# Nanobody edits against UPF0102 protein HNR48_003027

The target is UPF0102 protein HNR48_003027 from Pseudoteredinibacter.

Target sequence: MRRQKNTQEQGAEQERLAAGYLRQQGLQLQERNYLCPHGEIDLIMQSESEWVFVEVRSRRLSQFSTALESIGPQKQQRLLRSAEHFLASRQISDAPCRFDVVAISLLPDGRSDIEWLPNAFGA

Starting nanobody, numbered sequentially along the chain: QVQLQESGGGLVQAGGSLRLSCAASGSISSANRMGWYRQAPGKQRELVAHSTRNGRTYYADSVKGRFTISRDNAKNTVYLQMNSLKPEDTAVYYCNALLLSGGGQFYVYWGQGTQVTVSS

All structures and binding effects here are model predictions, and experiments might show otherwise.

## 1. Arg33→His and Gly104→Val

In the binder's CDR1, Arg33 hydrogen-bonds to target Gln77 and forms a salt bridge with target Glu84. Gly104, in CDR3, grazes target Cys97, Arg98 and Asn119. Predicted affinity falls sharply. The mutant has no reliable pose, and either the lost salt bridge or crowding at 104 could be responsible.

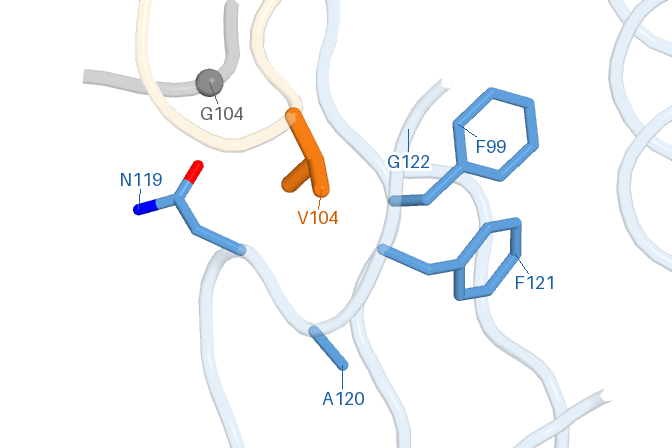
Gly104→Val near target Phe99 and Asn119, with the old side chain gray, the new one orange and target residues blue. Each close-up shows one of several predicted models, with close polar atoms joined by dashes; the discussion ignores those that don't recur across predictions.

## 2. Arg33→Ile

This edit alone replaces the binder's link to target Gln77 and Glu84. The modelled interface deteriorates severely, leaving no dependable pose. Isoleucine can make neither polar contact, which suggests that this baseline relies on them.

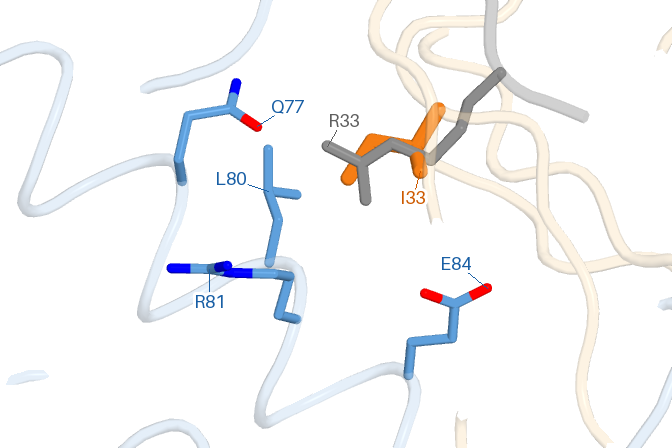
Arg33→Ile beside target Gln77, Leu80, Arg81 and Glu84.

## 3. Leu98→Ile, Phe106→Tyr and Tyr109→Phe

In CDR3, Leu98 brushes target Leu80, Glu84 and Ala123, while Tyr109 hydrogen-bonds to target Asp94. Phe106 lies against target Phe53, Leu80 and Cys97 through Phe99, pairing backbones with Cys97. A steep fall in predicted affinity follows, with no settled pose. A hydroxyl may suit the largely nonpolar surroundings of 106 poorly, though no edit is isolated.

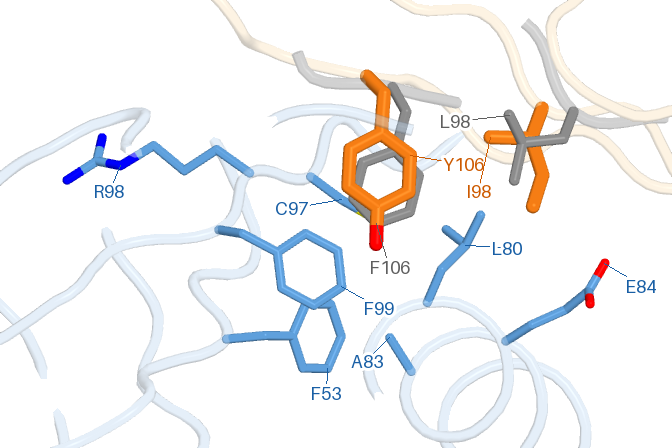
Phe106→Tyr and Leu98→Ile among target Phe53, Leu80 and Phe99.

## 4. Tyr58→His and Asn96→Lys

Tyr58, in CDR2, rests on target Arg81, and Asn96, in CDR3, just reaches target Glu84. The modelled interface deteriorates greatly. No trustworthy pose emerges, so the contacts offer no explanation.

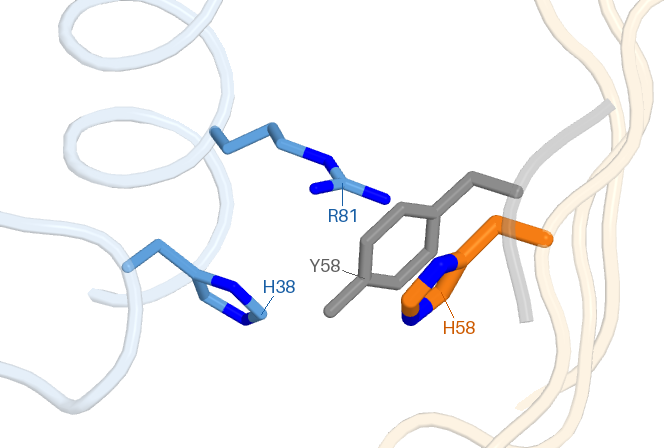
Tyr58→His near target His38 and Arg81.

## 5. Arg33→Gly and Tyr107→Phe

Binder Arg33 engages target Gln77 and Glu84, and CDR3 Tyr107 covers target Asp94, Ala95 and Pro96. Predicted affinity falls. The pose is uncertain, but the missing salt bridge is again a plausible cause.

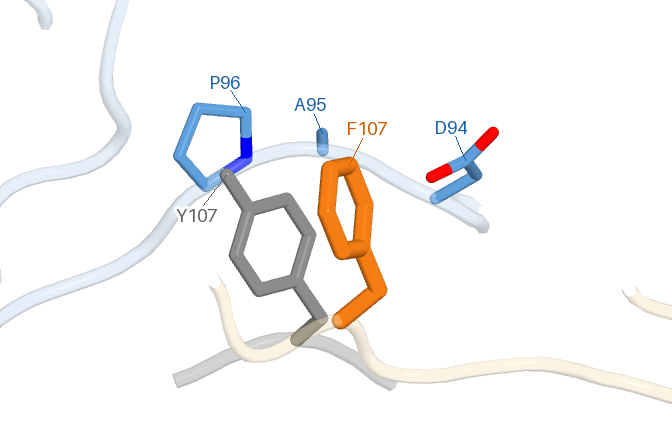
Tyr107→Phe, laid onto the baseline pose, beside target Asp94, Ala95 and Pro96.

## 6. Thr52→Tyr

Thr52, in CDR2, has no consistent contact with the target. The modelled interface improves, and this mutant becomes the baseline.

Tyr52 lightly touches target Gln77, and framework Gln44 meets target Pro37. Binder Arg33 loses its hydrogen bond to Gln77, and binder Leu47 leaves target His38. The larger ring may shift how the nanobody sits, since its own contact seems too slight to explain the gain.

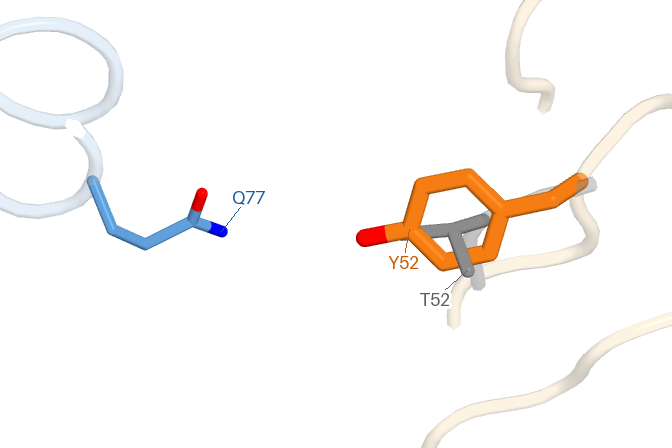
Thr52→Tyr near target Gln77.

## 7. Arg33→Ile, Leu100→Thr and Gln105→Leu

Binder Arg33 still pairs with target Glu84. In CDR3, Leu100 contacts target Ala123, and Gln105 hydrogen-bonds to target Glu50. Predicted affinity rises, so all three edits carry forward.

Ile33 sits against target Leu80, Thr100 keeps the Ala123 contact, and Leu105 skims Glu50 and nearby residues. Binder His50 now hydrogen-bonds to Glu84, and framework Tyr37 lies against it, though binder Gly103 loses a hydrogen bond to target Asn119. These new partners for Glu84 may explain why Ile33 is tolerated here, unlike in mutant 2. No single edit can be credited.

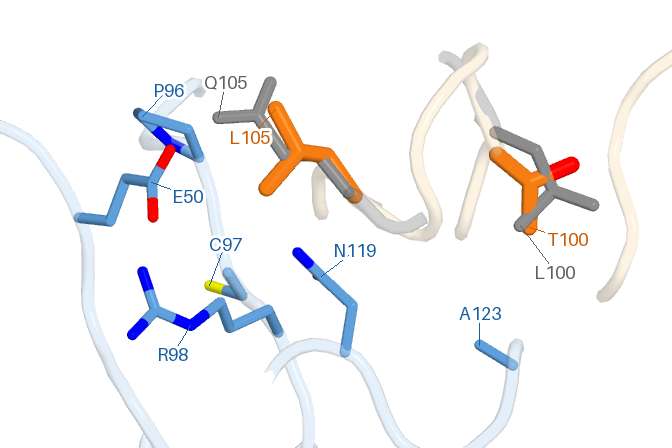
Gln105→Leu and Leu100→Thr near target Glu50, Arg98 and Ala123.

## 8. Asn32→Phe, Gly104→Tyr and Tyr107→Gln

CDR1 Asn32 hydrogen-bonds to the backbone of target Ala123. Binder Gly104 is at the edge of target Cys97, Arg98 and Asn119, and binder Tyr107 covers target Asp94 through Pro96. Predicted affinity falls heavily, and no clear pose remains. Added bulk, the lost hydrogen bond or the missing ring at 107 could each contribute.

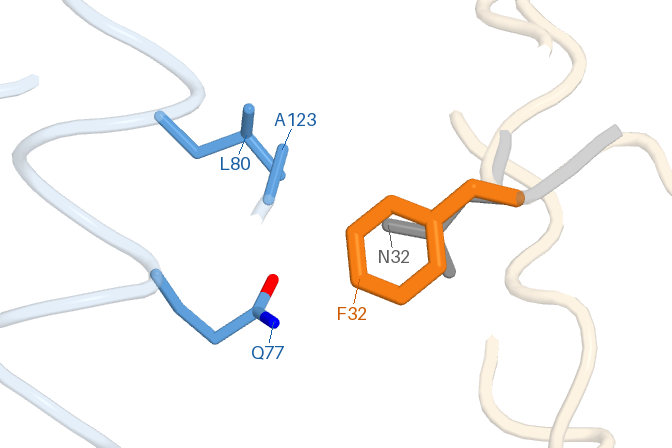
Asn32→Phe, laid onto the baseline pose, near target Gln77, Leu80 and Ala123.

## 9. Asn96→Arg, Thr100→Trp and Val108→Asn

In CDR3, Asn96 hydrogen-bonds to target Glu84 and Thr100 meets target Ala123. Val108 contacts target Leu87 and makes backbone hydrogen bonds to target Ser93 and Asp94. The modelled interface deteriorates sharply, with no reliable pose. Arginine and tryptophan may be too large, and asparagine too polar beside Leu87.

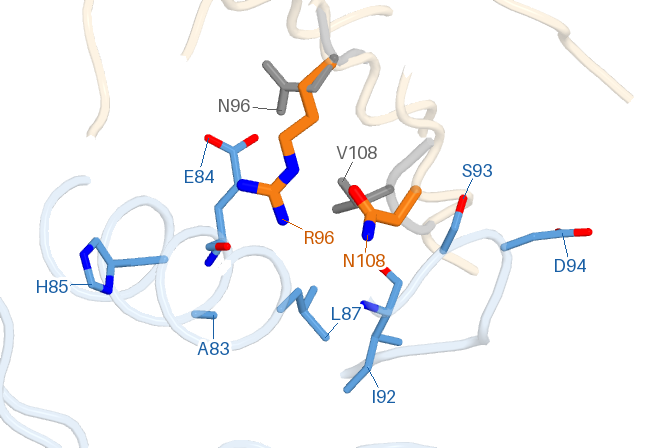
Val108→Asn and Asn96→Arg, laid onto the baseline pose, near target Glu84 and Leu87.

## 10. Gly104→Arg, Phe106→Met and Tyr109→Arg

Binder Gly104 grazes target Cys97, Arg98 and Asn119, while Tyr109 rests on target Asp94. Binder Phe106 nestles among target Phe53, Ala83, Cys97 through Phe99, and Ala123. The result is a large fall in predicted affinity. Without a dependable pose the cause is open, although methionine may fill this site less well than a flat ring.

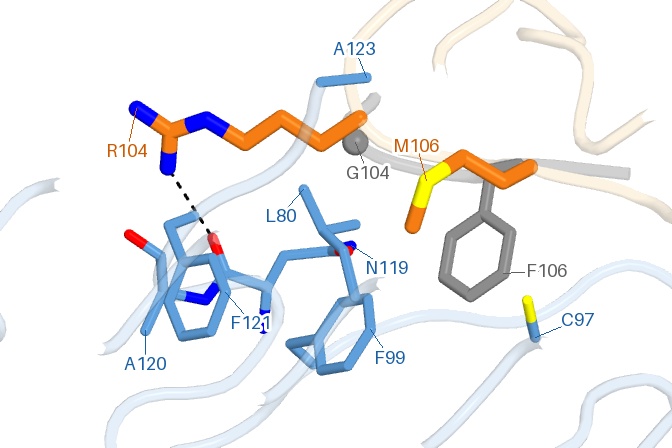
Phe106→Met and Gly104→Arg near target Cys97, Phe99 and Asn119.

## 11. Thr100→Arg and Tyr107→Phe

Binder Thr100 touches target Ala123, and binder Tyr107 spans target Asp94 through Pro96. The modelled interface deteriorates markedly.

Phe107 keeps the same partners, while Arg100 hydrogen-bonds to the backbone of target Phe121. Binder Leu98 leaves target Leu80, and binder Phe106 loses its packing with target Phe53 and Cys97. The long arginine may displace the loop, but its effect is not isolated.

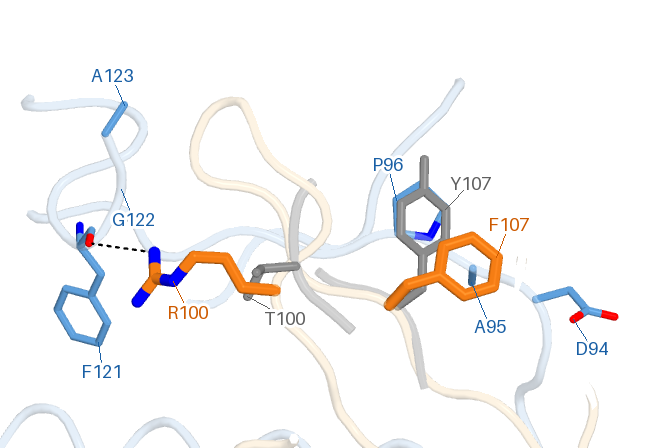
Tyr107→Phe and Thr100→Arg near target Pro96, Phe121 and Ala123.

## 12. Gly103→Asp and Val108→Leu

In CDR3, Gly103 brushes target Asn119, and Val108 contacts target Leu87, with backbone bonds to target Ser93 and Asp94. Predicted affinity is essentially unchanged, and the baseline stays.

Asp103 finds no steady partner. Leu108 reaches target Leu87 and Ala88 but lacks those backbone bonds. Binder Leu98 and Phe106 lose the same contacts as in mutant 11, so those losses alone probably do not explain that result. New packing here, including binder Leu105 on target Pro96, may compensate.

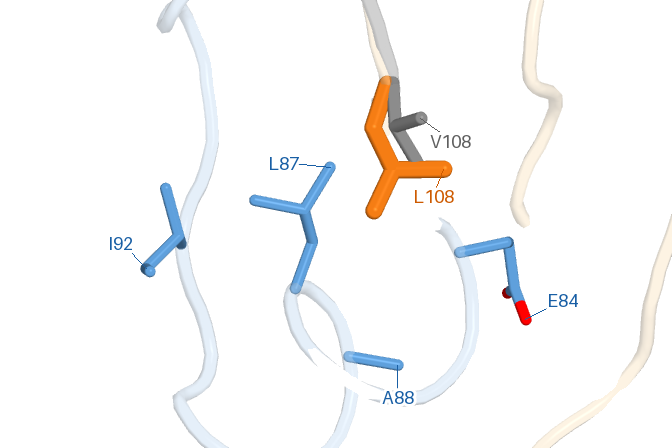
Val108→Leu near target Leu87, Ala88 and Ile92.

## 13. Gly103→Val, Tyr107→Met and Tyr109→Leu

Binder Gly103 lies just within reach of target Asn119. The two binder tyrosines cover target Asp94, with Tyr107 extending to Pro96. Predicted affinity falls steeply.

All three replacements keep their partners. Binder Gly104 gains a backbone bond with target Phe99, while binder Phe106 leaves target Ala123. These shifts explain little, though aromatic rings may fit this surface better than aliphatic chains.

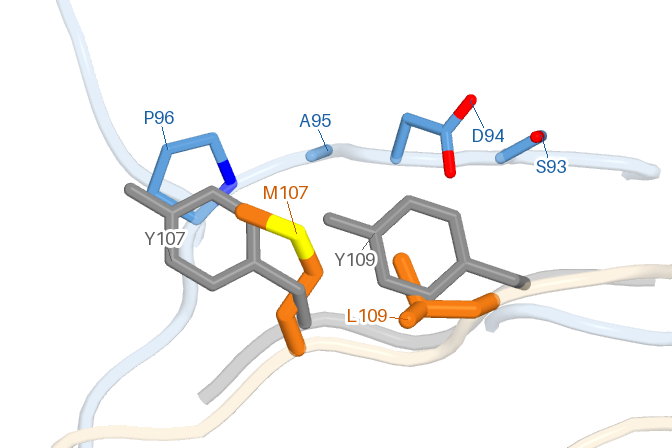
Tyr107→Met and Tyr109→Leu along target Ser93 through Pro96.

## 14. Tyr58→Glu and Leu98→Phe

Binder Tyr58 now rests on target His38, and binder Leu98 on target Leu80. The modelled interface deteriorates severely.

Glu58 forms a salt bridge with target Arg81, and Phe98 contacts Leu80 and target Glu84, but binder Tyr107 slips off target Asp94. The bulkier ring may push CDR3 out of position, outweighing the new charge pair.

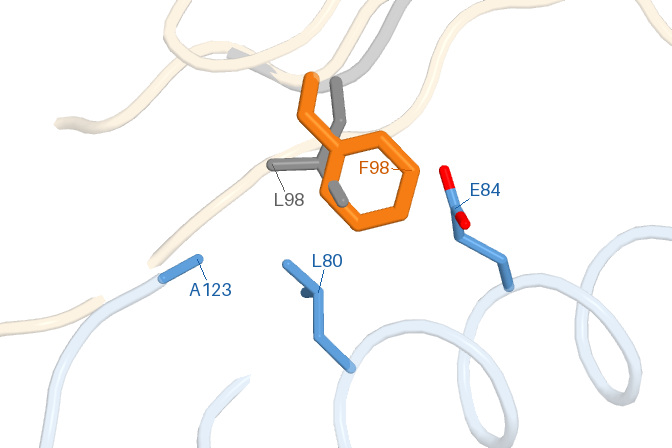
Leu98→Phe near target Leu80, Glu84 and Ala123.

## 15. Tyr58→Glu and Val108→Leu

Binder Tyr58 contacts target His38, while binder Val108 meets target Leu87 and bonds through its backbone to target Ser93 and Asp94. Predicted affinity rises, and both edits enter the baseline.

Leu108 retains Leu87 and the Asp94 bond. Glu58 only grazes His38, binder Tyr37 loses its packing on target Glu84, and binder Arg56 approaches the like-charged target Arg81. The contacts do not explain the gain, although Glu58 might soften that repulsion. Its presence here points to Phe98 as the likelier problem in mutant 14.

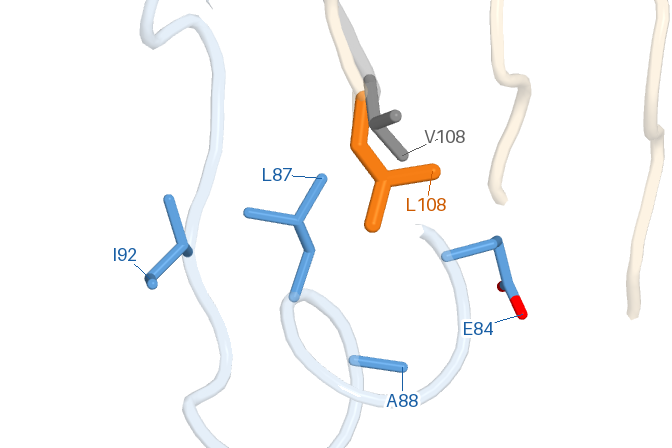
Val108→Leu beside target Glu84, Leu87 and Ala88.

## 16. Tyr109→Phe

Binder Tyr109 lies against target Asp94. The modelled interface holds about level, and the baseline is kept. Phe109 makes the same contact, suggesting that the hydroxyl adds little here.

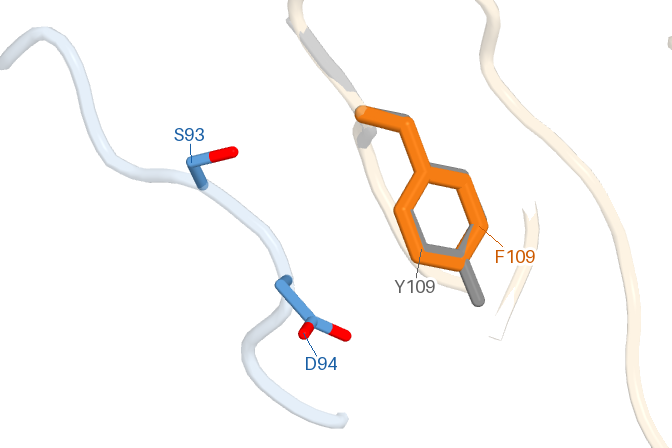
Tyr109→Phe beside target Ser93 and Asp94.

## Final design and what the target favors

Mutant 15 is the best design, carrying Arg33→Ile, Thr52→Tyr, Tyr58→Glu, Leu100→Thr, Gln105→Leu and Val108→Leu. Its predicted affinity is far above that of the start, and its interface is modelled with confidence.

Final sequence: QVQLQESGGGLVQAGGSLRLSCAASGSISSANIMGWYRQAPGKQRELVAHSYRNGRTEYADSVKGRFTISRDNAKNTVYLQMNSLKPEDTAVYYCNALLTSGGGLFYLYWGQGTQVTVSS

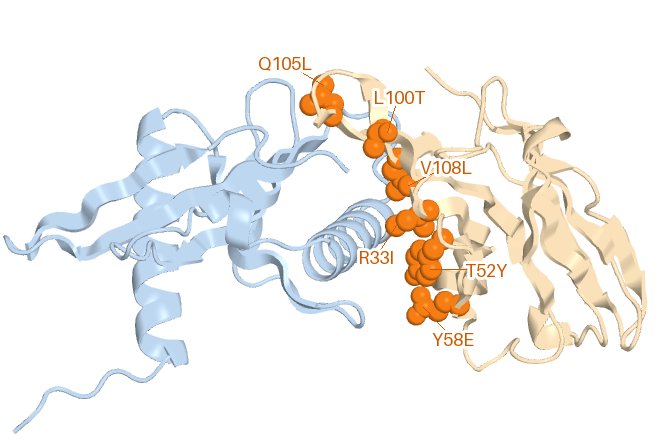
The whole final complex, with the target pale blue, the binder pale orange and side chains that differ from the start as orange spheres.

The predictions favor a CDR3 that pairs its backbone with target Cys97 and Asp94 and places Phe106 among target Phe53, Leu80 and Phe99. Aromatic rings at binder 107 and 109 cover target Asp94 through Pro96, and an aliphatic residue at 108 meets target Leu87. Framework Trp110 adds contacts with target Ala88 and Ser93.

On the target helix, Leu80 takes nonpolar partners, binder Ile33 and Leu98, while binder Tyr52 lies against Arg81. Target Glu84 appears to need polar partners, supplied first by binder Arg33 and finally by Tyr37, His50 and Asn96.

The predictions discourage leaving Glu84 without such partners. They also weigh against replacing binder Gly104, Phe106 or Asn96, or adding bulk at 98 or 100, although those edits only ever appear alongside others.